The target was a VOC family protein from the Bacteroidota/Chlorobiota group.

Target sequence: MAKVVHFEIPAEDPKRAVEFFSTVFGWKFNRWGENNDYYLTESGPKEEPGIEGAIMKWNHPDQPIVNTIQVEDIESTLKLIEENGGEIVVPLQTIPGVGKHCYFKDPSGFLHGAMEPEME

Starting nanobody, numbered sequentially along the chain: EVQLQASGGGLVQAGGSLRLSCAASRSVSGFLSIGWYRQAPGKQRELVASISIDDTTYYPDSVKGRFAISRDNAENTVYLQMNSLKPEDTAVYYCNTRASFGLEFWGQGTQVTVSS

Co-folded model of the target and the binder:
């Protein structure tokens, strides 16, 4: 129902990181948008177990890897997060071709994403 | 959609100080990170300060101890205090923010010129 569907790996040099994961794990990448340092993974057919994610340009060396959880109703989920000791730290944003996304902290202070895919 | 307006650049003598401002069209507490970059002629754009959602700051060694990033959530503004300026700090300075799915928003640059 609600599973991790995306990951973000920050890198000082995304192109070098892309090269590393391509060489070591055979991942393929598609750059998302012409002006973004955001590279979407393509690591196998969707019937195989696993998830896809991205490599992105960092703003600092301690920027964490972030997993994103897909939910059916993001607005209800935001309320539940806040009611259960979480904190929405990057508010909900509609991303064309993807859906609605936010970043939140769990009660232990770790950063995650949550998203509702573009419909139907 | 986020709009950023950087200001505060200018001409200053070596050893002097400047304070750059970056005003955002929405809350500055709602970004994954906010950074200041600079680009000198013929050089790559380089990060000179960043601040995370937890107010954790980062500076490269070239500016550590001289530059300080801060944010004012009430004014939706991020600042870069630059002290003990050197001629090698001469560059165009840009602010940026990071949001969902690697979306970046960049302000227009502001020129900082440090005379010897």
């Amino acid at each position: 129902m609600a599973k991790v569907v995306h990951f973000e790996i920050p890198a000082e040099d995304p192109k070098r990181a892309v090269e590393f994961f391509s060489t070591v794990f055979g991942w393929k990448f598609n750059r998302w948008g012409e002006n973004n340092d955001y590279y979407l993974t393509e690591s196998g057919p969707k019937e195989e177990p696993g998830i896809e994610g991205a490599i992105m340009k960092w703003n600092h060396p301690d920027q964490p890897i972030v997993n994103t959880i897909q939910v059916e109703d993001i607005e209800s989920t935001l309320k539940l997060i806040e009611e259960n000791g979480g904190e929405i730290v990057v508010p909900l944003q509609t991303i064309p071709g993807v859906g609605k996304h936010c970043y939140f902290k769990d009660p232990s202070g770790f950063l995650h994403g949550a998203m509702e895919p573009e419909m139907e | 959609e986020v709009q950023l307006q950087a200001s505060g650049g200018g001409l200053v003598q070596a050893g002097g100080s400047l304070r750059l401002s970056c005003a955002a069209s929405r809350s500055v507490s709602g970004f994954l990170s906010i950074g200041w970059y600079r680009q000198a002629p013929g050089k790559q754009r380089e990060l000179v300060a960043s601040i995370s959602i937890d107010d954790t700051t980062y500076y490269p060694d070239s500016v550590k101890g001289r530059f300080a990033i801060s944010r004012d959530n009430a004014e939706n503004t991020v600042y870069l205090q630059m002290n003990s300026l050197k001629p090698e700090d001469t560059a165009v300075y840009y602010c940026n923010t990071r949001a969902s799915f690697g979306l970046e928003f960049w302000g227009q640059g502001t020129q900082v010129t440090v005379s010897s």

Nothing here was measured in a lab; structures and binding effects alike are computational predictions.

## Step 1: D54G and R98Y

Swapping D54G in CDR2 and R98Y in CDR3 was computed to be unfavorable. Glycine gave up D54's salt bridge to target K105. Tyrosine kept R98's hydrogen bond to the target's K57 backbone and reached M56, but lost touch with N59. Either swap could have been responsible, and the starting design remained the template for further steps.

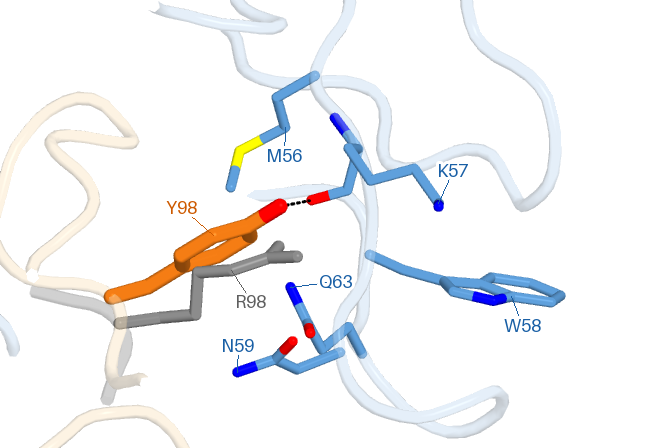
R98Y near target M56, K57 and N59, with the old side chain gray, the new one orange and target residues blue. Here and below, any dashes link polar atoms that lie close in one sampled model; the text goes by what most predictions agree on, which may be fewer bonds.

## Step 2: L32V and I53Q

With L32V in CDR1 and I53Q in CDR2, the design ranked lower. L32 had rested against target Y103, and I53 against target V89. Shortening one and making the other polar may have spoiled that hydrophobic packing, but the variant could not be placed reliably on the target.

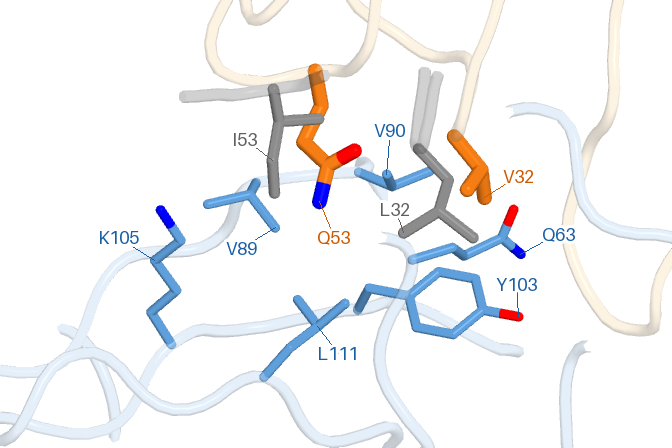
L32V and I53Q beside target V89, V90 and Y103.

## Step 3: F101D and G102A

Predicted affinity fell with the CDR3 swaps F101D and G102A. F101 had nestled among target H6, W32, Y38, I95, V98, H101 and M115. Aspartate traded these for other contacts, including a hydrogen bond to target Q63, and sat near the target's negatively charged E8. A102 touched target W32 and Y38. Lost aromatic packing and charge repulsion were plausible costs, though neither swap was tested alone.

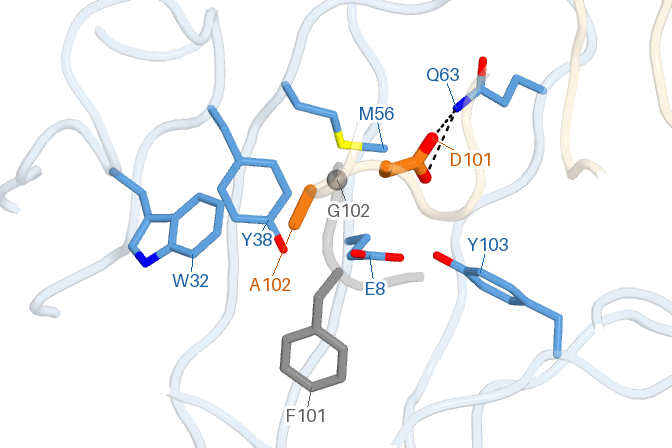
F101D and G102A near target E8, W32 and Y38, with the old binder laid onto the new pose.

## Step 4: S52N

The modelled interaction got stronger with S52N in CDR2. Serine had only grazed target H60, whereas the longer asparagine packed against it. That apparently outweighed the loss of binder R98's hydrogen bond to target N59, and S52N joined the template.

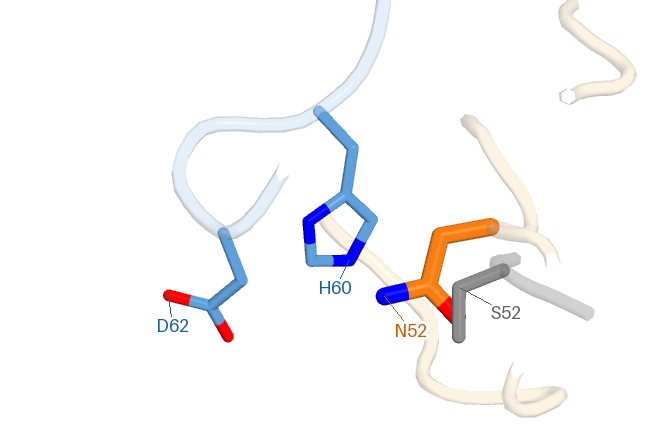
S52N beside target H60 and D62.

## Step 5: S100R

S100R in CDR3 ranked far lower. The small serine had hydrogen-bonded to target Q93 and H101. Arginine may have been too bulky for that spot, although there was no trustworthy model of the complex to confirm it.

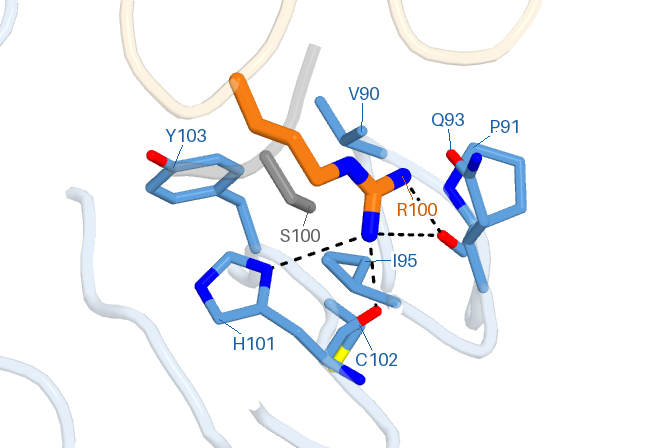
S100R among target Q93, I95 and H101.

## Step 6: L103Q and E104Q

Predicted affinity rose with L103Q and E104Q in CDR3. Q103 lay against target W32 and I95, as leucine had. E104 had hardly met the target, but Q104 hydrogen-bonded along its loop at N35, N36 and D37. Binder R98 also gained a bond to the target's N36 backbone, while some other contacts faded.

Replacing a negative charge with a neutral amide near target D37 plausibly helped, but the swaps came together, so neither could claim the credit. Both entered the template.

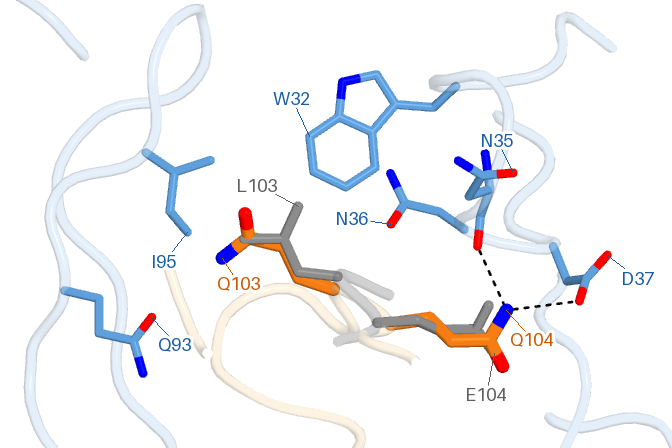
L103Q and E104Q near target W32, N35, N36, D37 and I95.

## Step 7: Q104N

Shortening this CDR3 amide with Q104N was inferior by the score. Asparagine kept the bonds to target N35 and N36 but lost the one to D37, suggesting that glutamine's extra methylene supplied useful reach.

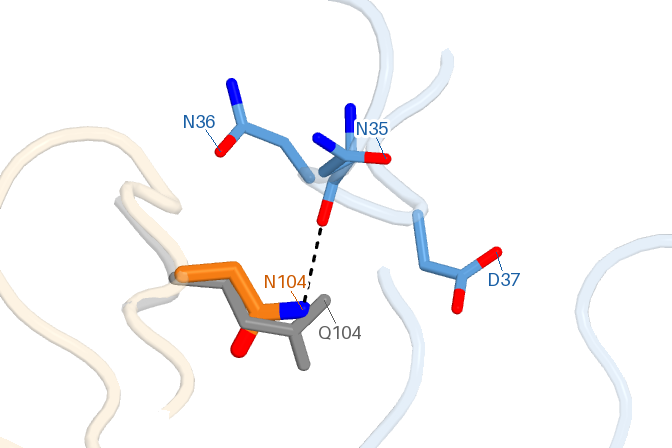
Q104N alongside target N35, N36 and D37.

## Step 8: L32F

L32F in CDR1 was computed to be strongly unfavorable. Phenylalanine left leucine's partner, target Y103, for target Q63 and L111. The binder's framework residues Y37 and L47 also stopped packing against target N59, so the larger ring may have shifted how the whole nanobody sat.

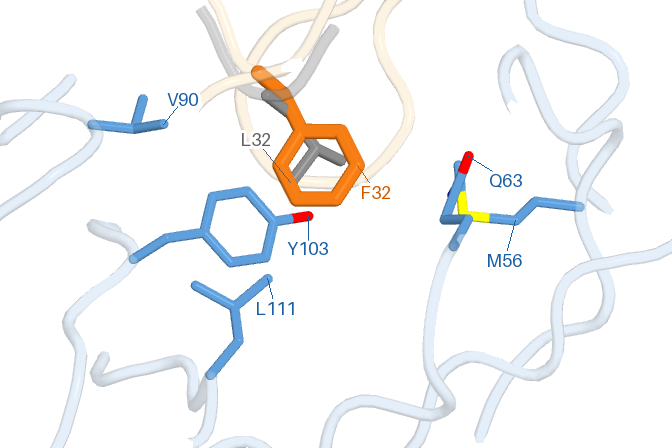
L32F among target Q63, Y103 and L111.

## Step 9: L32F and G102S

Pairing L32F with G102S in CDR3 ranked far below the template. There, L32 had leaned on target Y103, and G102's backbone had hydrogen-bonded to the same residue. The variant yielded no dependable binding geometry. Since L32F had fared poorly alone, serine's own effect was unclear.

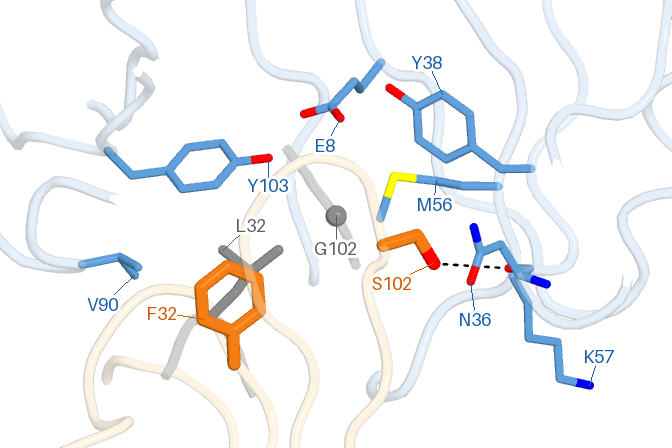
L32F and G102S near target E8, Y38 and Y103.

## Step 10: T57L and S100H

The modelled interaction got weaker with T57L in CDR2 and S100H in CDR3. Leucine, like threonine, only skimmed target H60. Histidine kept serine's bonds to the target backbone at P91 and H101 and added contacts, including V90 and I95. However, binder G102 lost its bond to target Y103, and binder Q103 left target I95. The ring may have gained contacts at its neighbors' expense, though T57L could also have contributed.

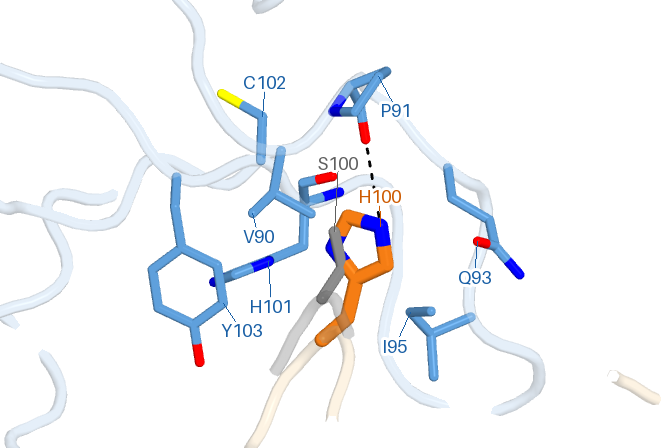
S100H among target V90, P91, Q93 and H101.

## Step 11: G102L

G102L in CDR3 ranked lower. Leucine reached target W32, Y38 and V98, but glycine's backbone bond to target Y103 disappeared, as did binder S100's bonds to the target backbone. Glycine probably allowed a loop shape worth more than the added hydrophobic contact.

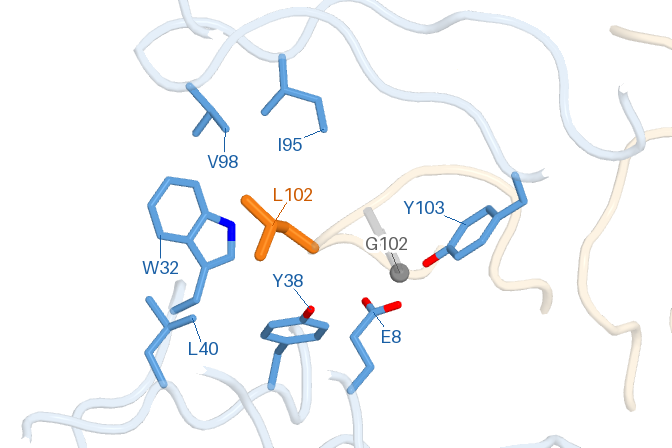
G102L near target W32, Y38, V98 and Y103.

## Step 12: I53W and Q104H

Predicted affinity fell sharply with I53W in CDR2 and Q104H in CDR3. Tryptophan retained contact with target V89 and L111 and added K105. Histidine bonded to target N35 but lost glutamine's hydrogen bonds to N36 and D37. Crowding by tryptophan, the thinner polar network or both could explain the drop.

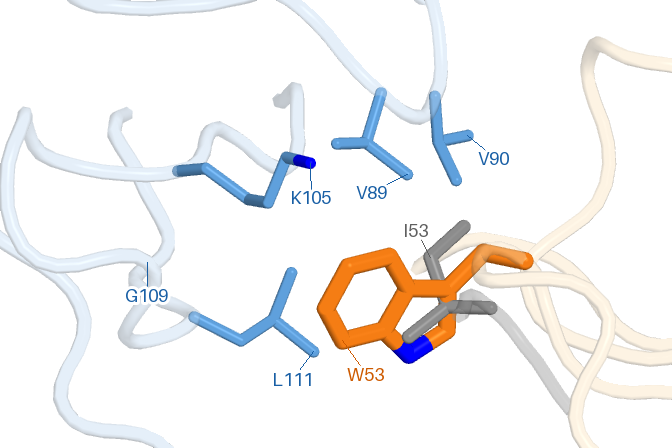
I53W beside target V89, K105 and L111.

## Step 13: S33A

S33A in CDR1 was computed to be unfavorable. Alanine still touched target N59 but lacked serine's hydroxyl to hydrogen-bond with it. Binder Y37 and L47 lost their packing there too, suggesting that the bond helped hold the target's asparagine in place.

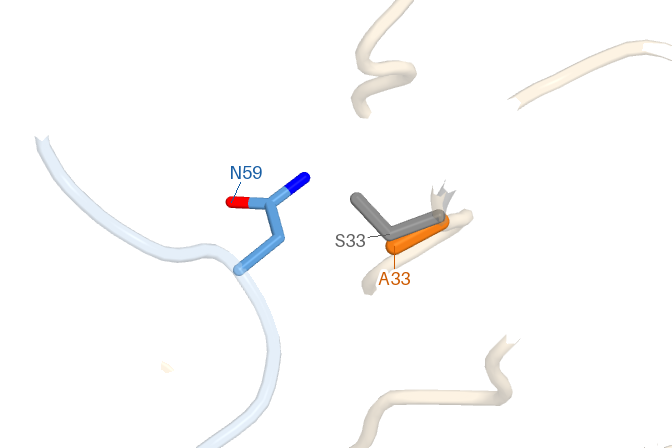
S33A next to target N59.

## Step 14: R26Q and S100W

Together, R26Q in CDR1 and S100W in CDR3 were far inferior by the score. R26 had merely brushed target Q93, while S100 had bonded to the target backbone. No reliable complex emerged. Excess bulk at binder position 100 would fit the arginine and histidine results, but R26Q could not be ruled out.

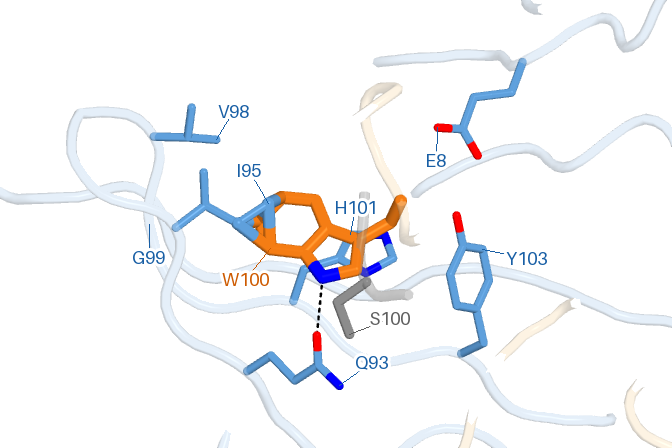
S100W among target Q93, I95, H101 and Y103.

## Step 15: T57I

The design carrying T57I in CDR2 ranked lower. Threonine had scarcely reached target H60, and isoleucine made no lasting contact, so the local picture explained little. Farther away, binder Y37, L47 and S50 lost interactions with target N59, hinting at an indirect effect.

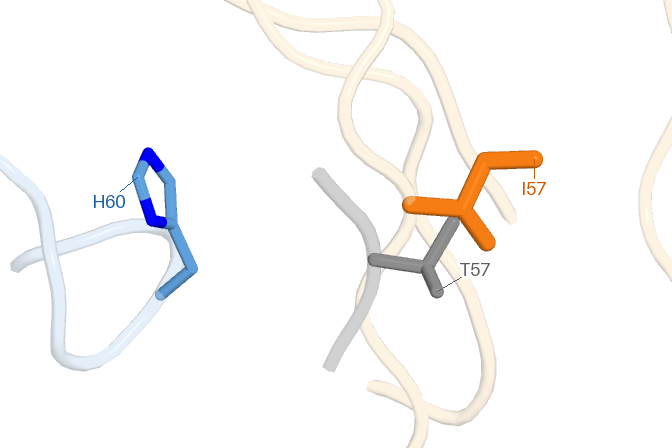
T57I near target H60.

## Step 16: G30E and I53P

With G30E in CDR1 and I53P in CDR2, the modelled interaction got much weaker. E30 engaged target P91 and Q93, where glycine had made little contact. Proline kept target V89 but lost L111, and binder T56's backbone lost its bond to target H60. Removing glycine and adding proline both restrict a backbone, so either might have distorted the loops.

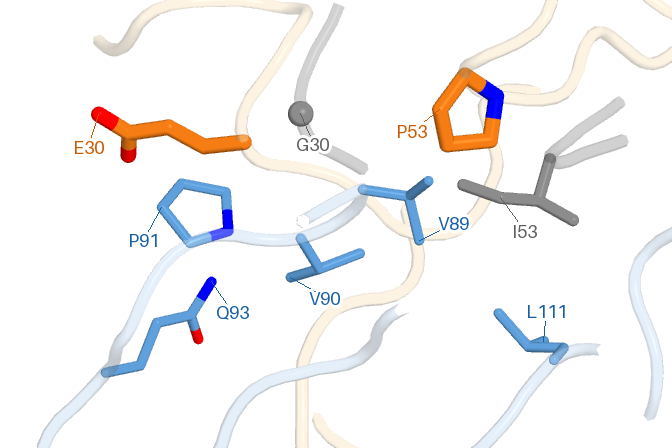
G30E and I53P near target V89, P91, Q93 and L111.

## The final design

The best design carried S52N, L103Q and E104Q. It ranked far higher than the start, and its interface was predicted with confidence.

Final sequence: EVQLQASGGGLVQAGGSLRLSCAASRSVSGFLSIGWYRQAPGKQRELVASINIDDTTYYPDSVKGRFAISRDNAENTVYLQMNSLKPEDTAVYYCNTRASFGQQFWGQGTQVTVSS

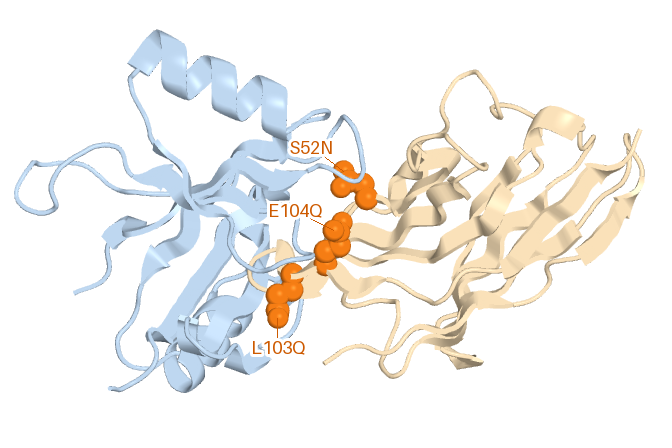
The final complex, with the target pale blue, the binder pale orange and the side chains changed by S52N, L103Q and E104Q as orange spheres.

## What this target wants

The predictions favored a hydrophobic anchor supported by well-placed polar groups. Binder F101 supplied the anchor, an aromatic ring among target W32, Y38, I95 and their neighbors. Medium-sized aliphatic side chains added packing, with L32 against target Y103 and I53 against target V89 and L111.

The target's loops suited hydrogen-bonding partners. Binder S33, Y37, S50 and N96 bonded to target N59, while binder N52, T56 and Y58 met target H60. Binder R98 reached the target backbone at N36 and K57. At binder position 104, the models favored glutamine, neutral and long enough to bond with target D37, alongside a glutamine at 103 that preserved the packing of leucine.

The predictions argued against enlarging binder S100 or G102, putting phenylalanine at 32, removing the hydroxyl at 33 or making 57 hydrophobic. Paired swaps warned less firmly against an acid at 101 and against replacing I53. Extra bulk often made new contacts in these models, but it tended to cost the ones already in place.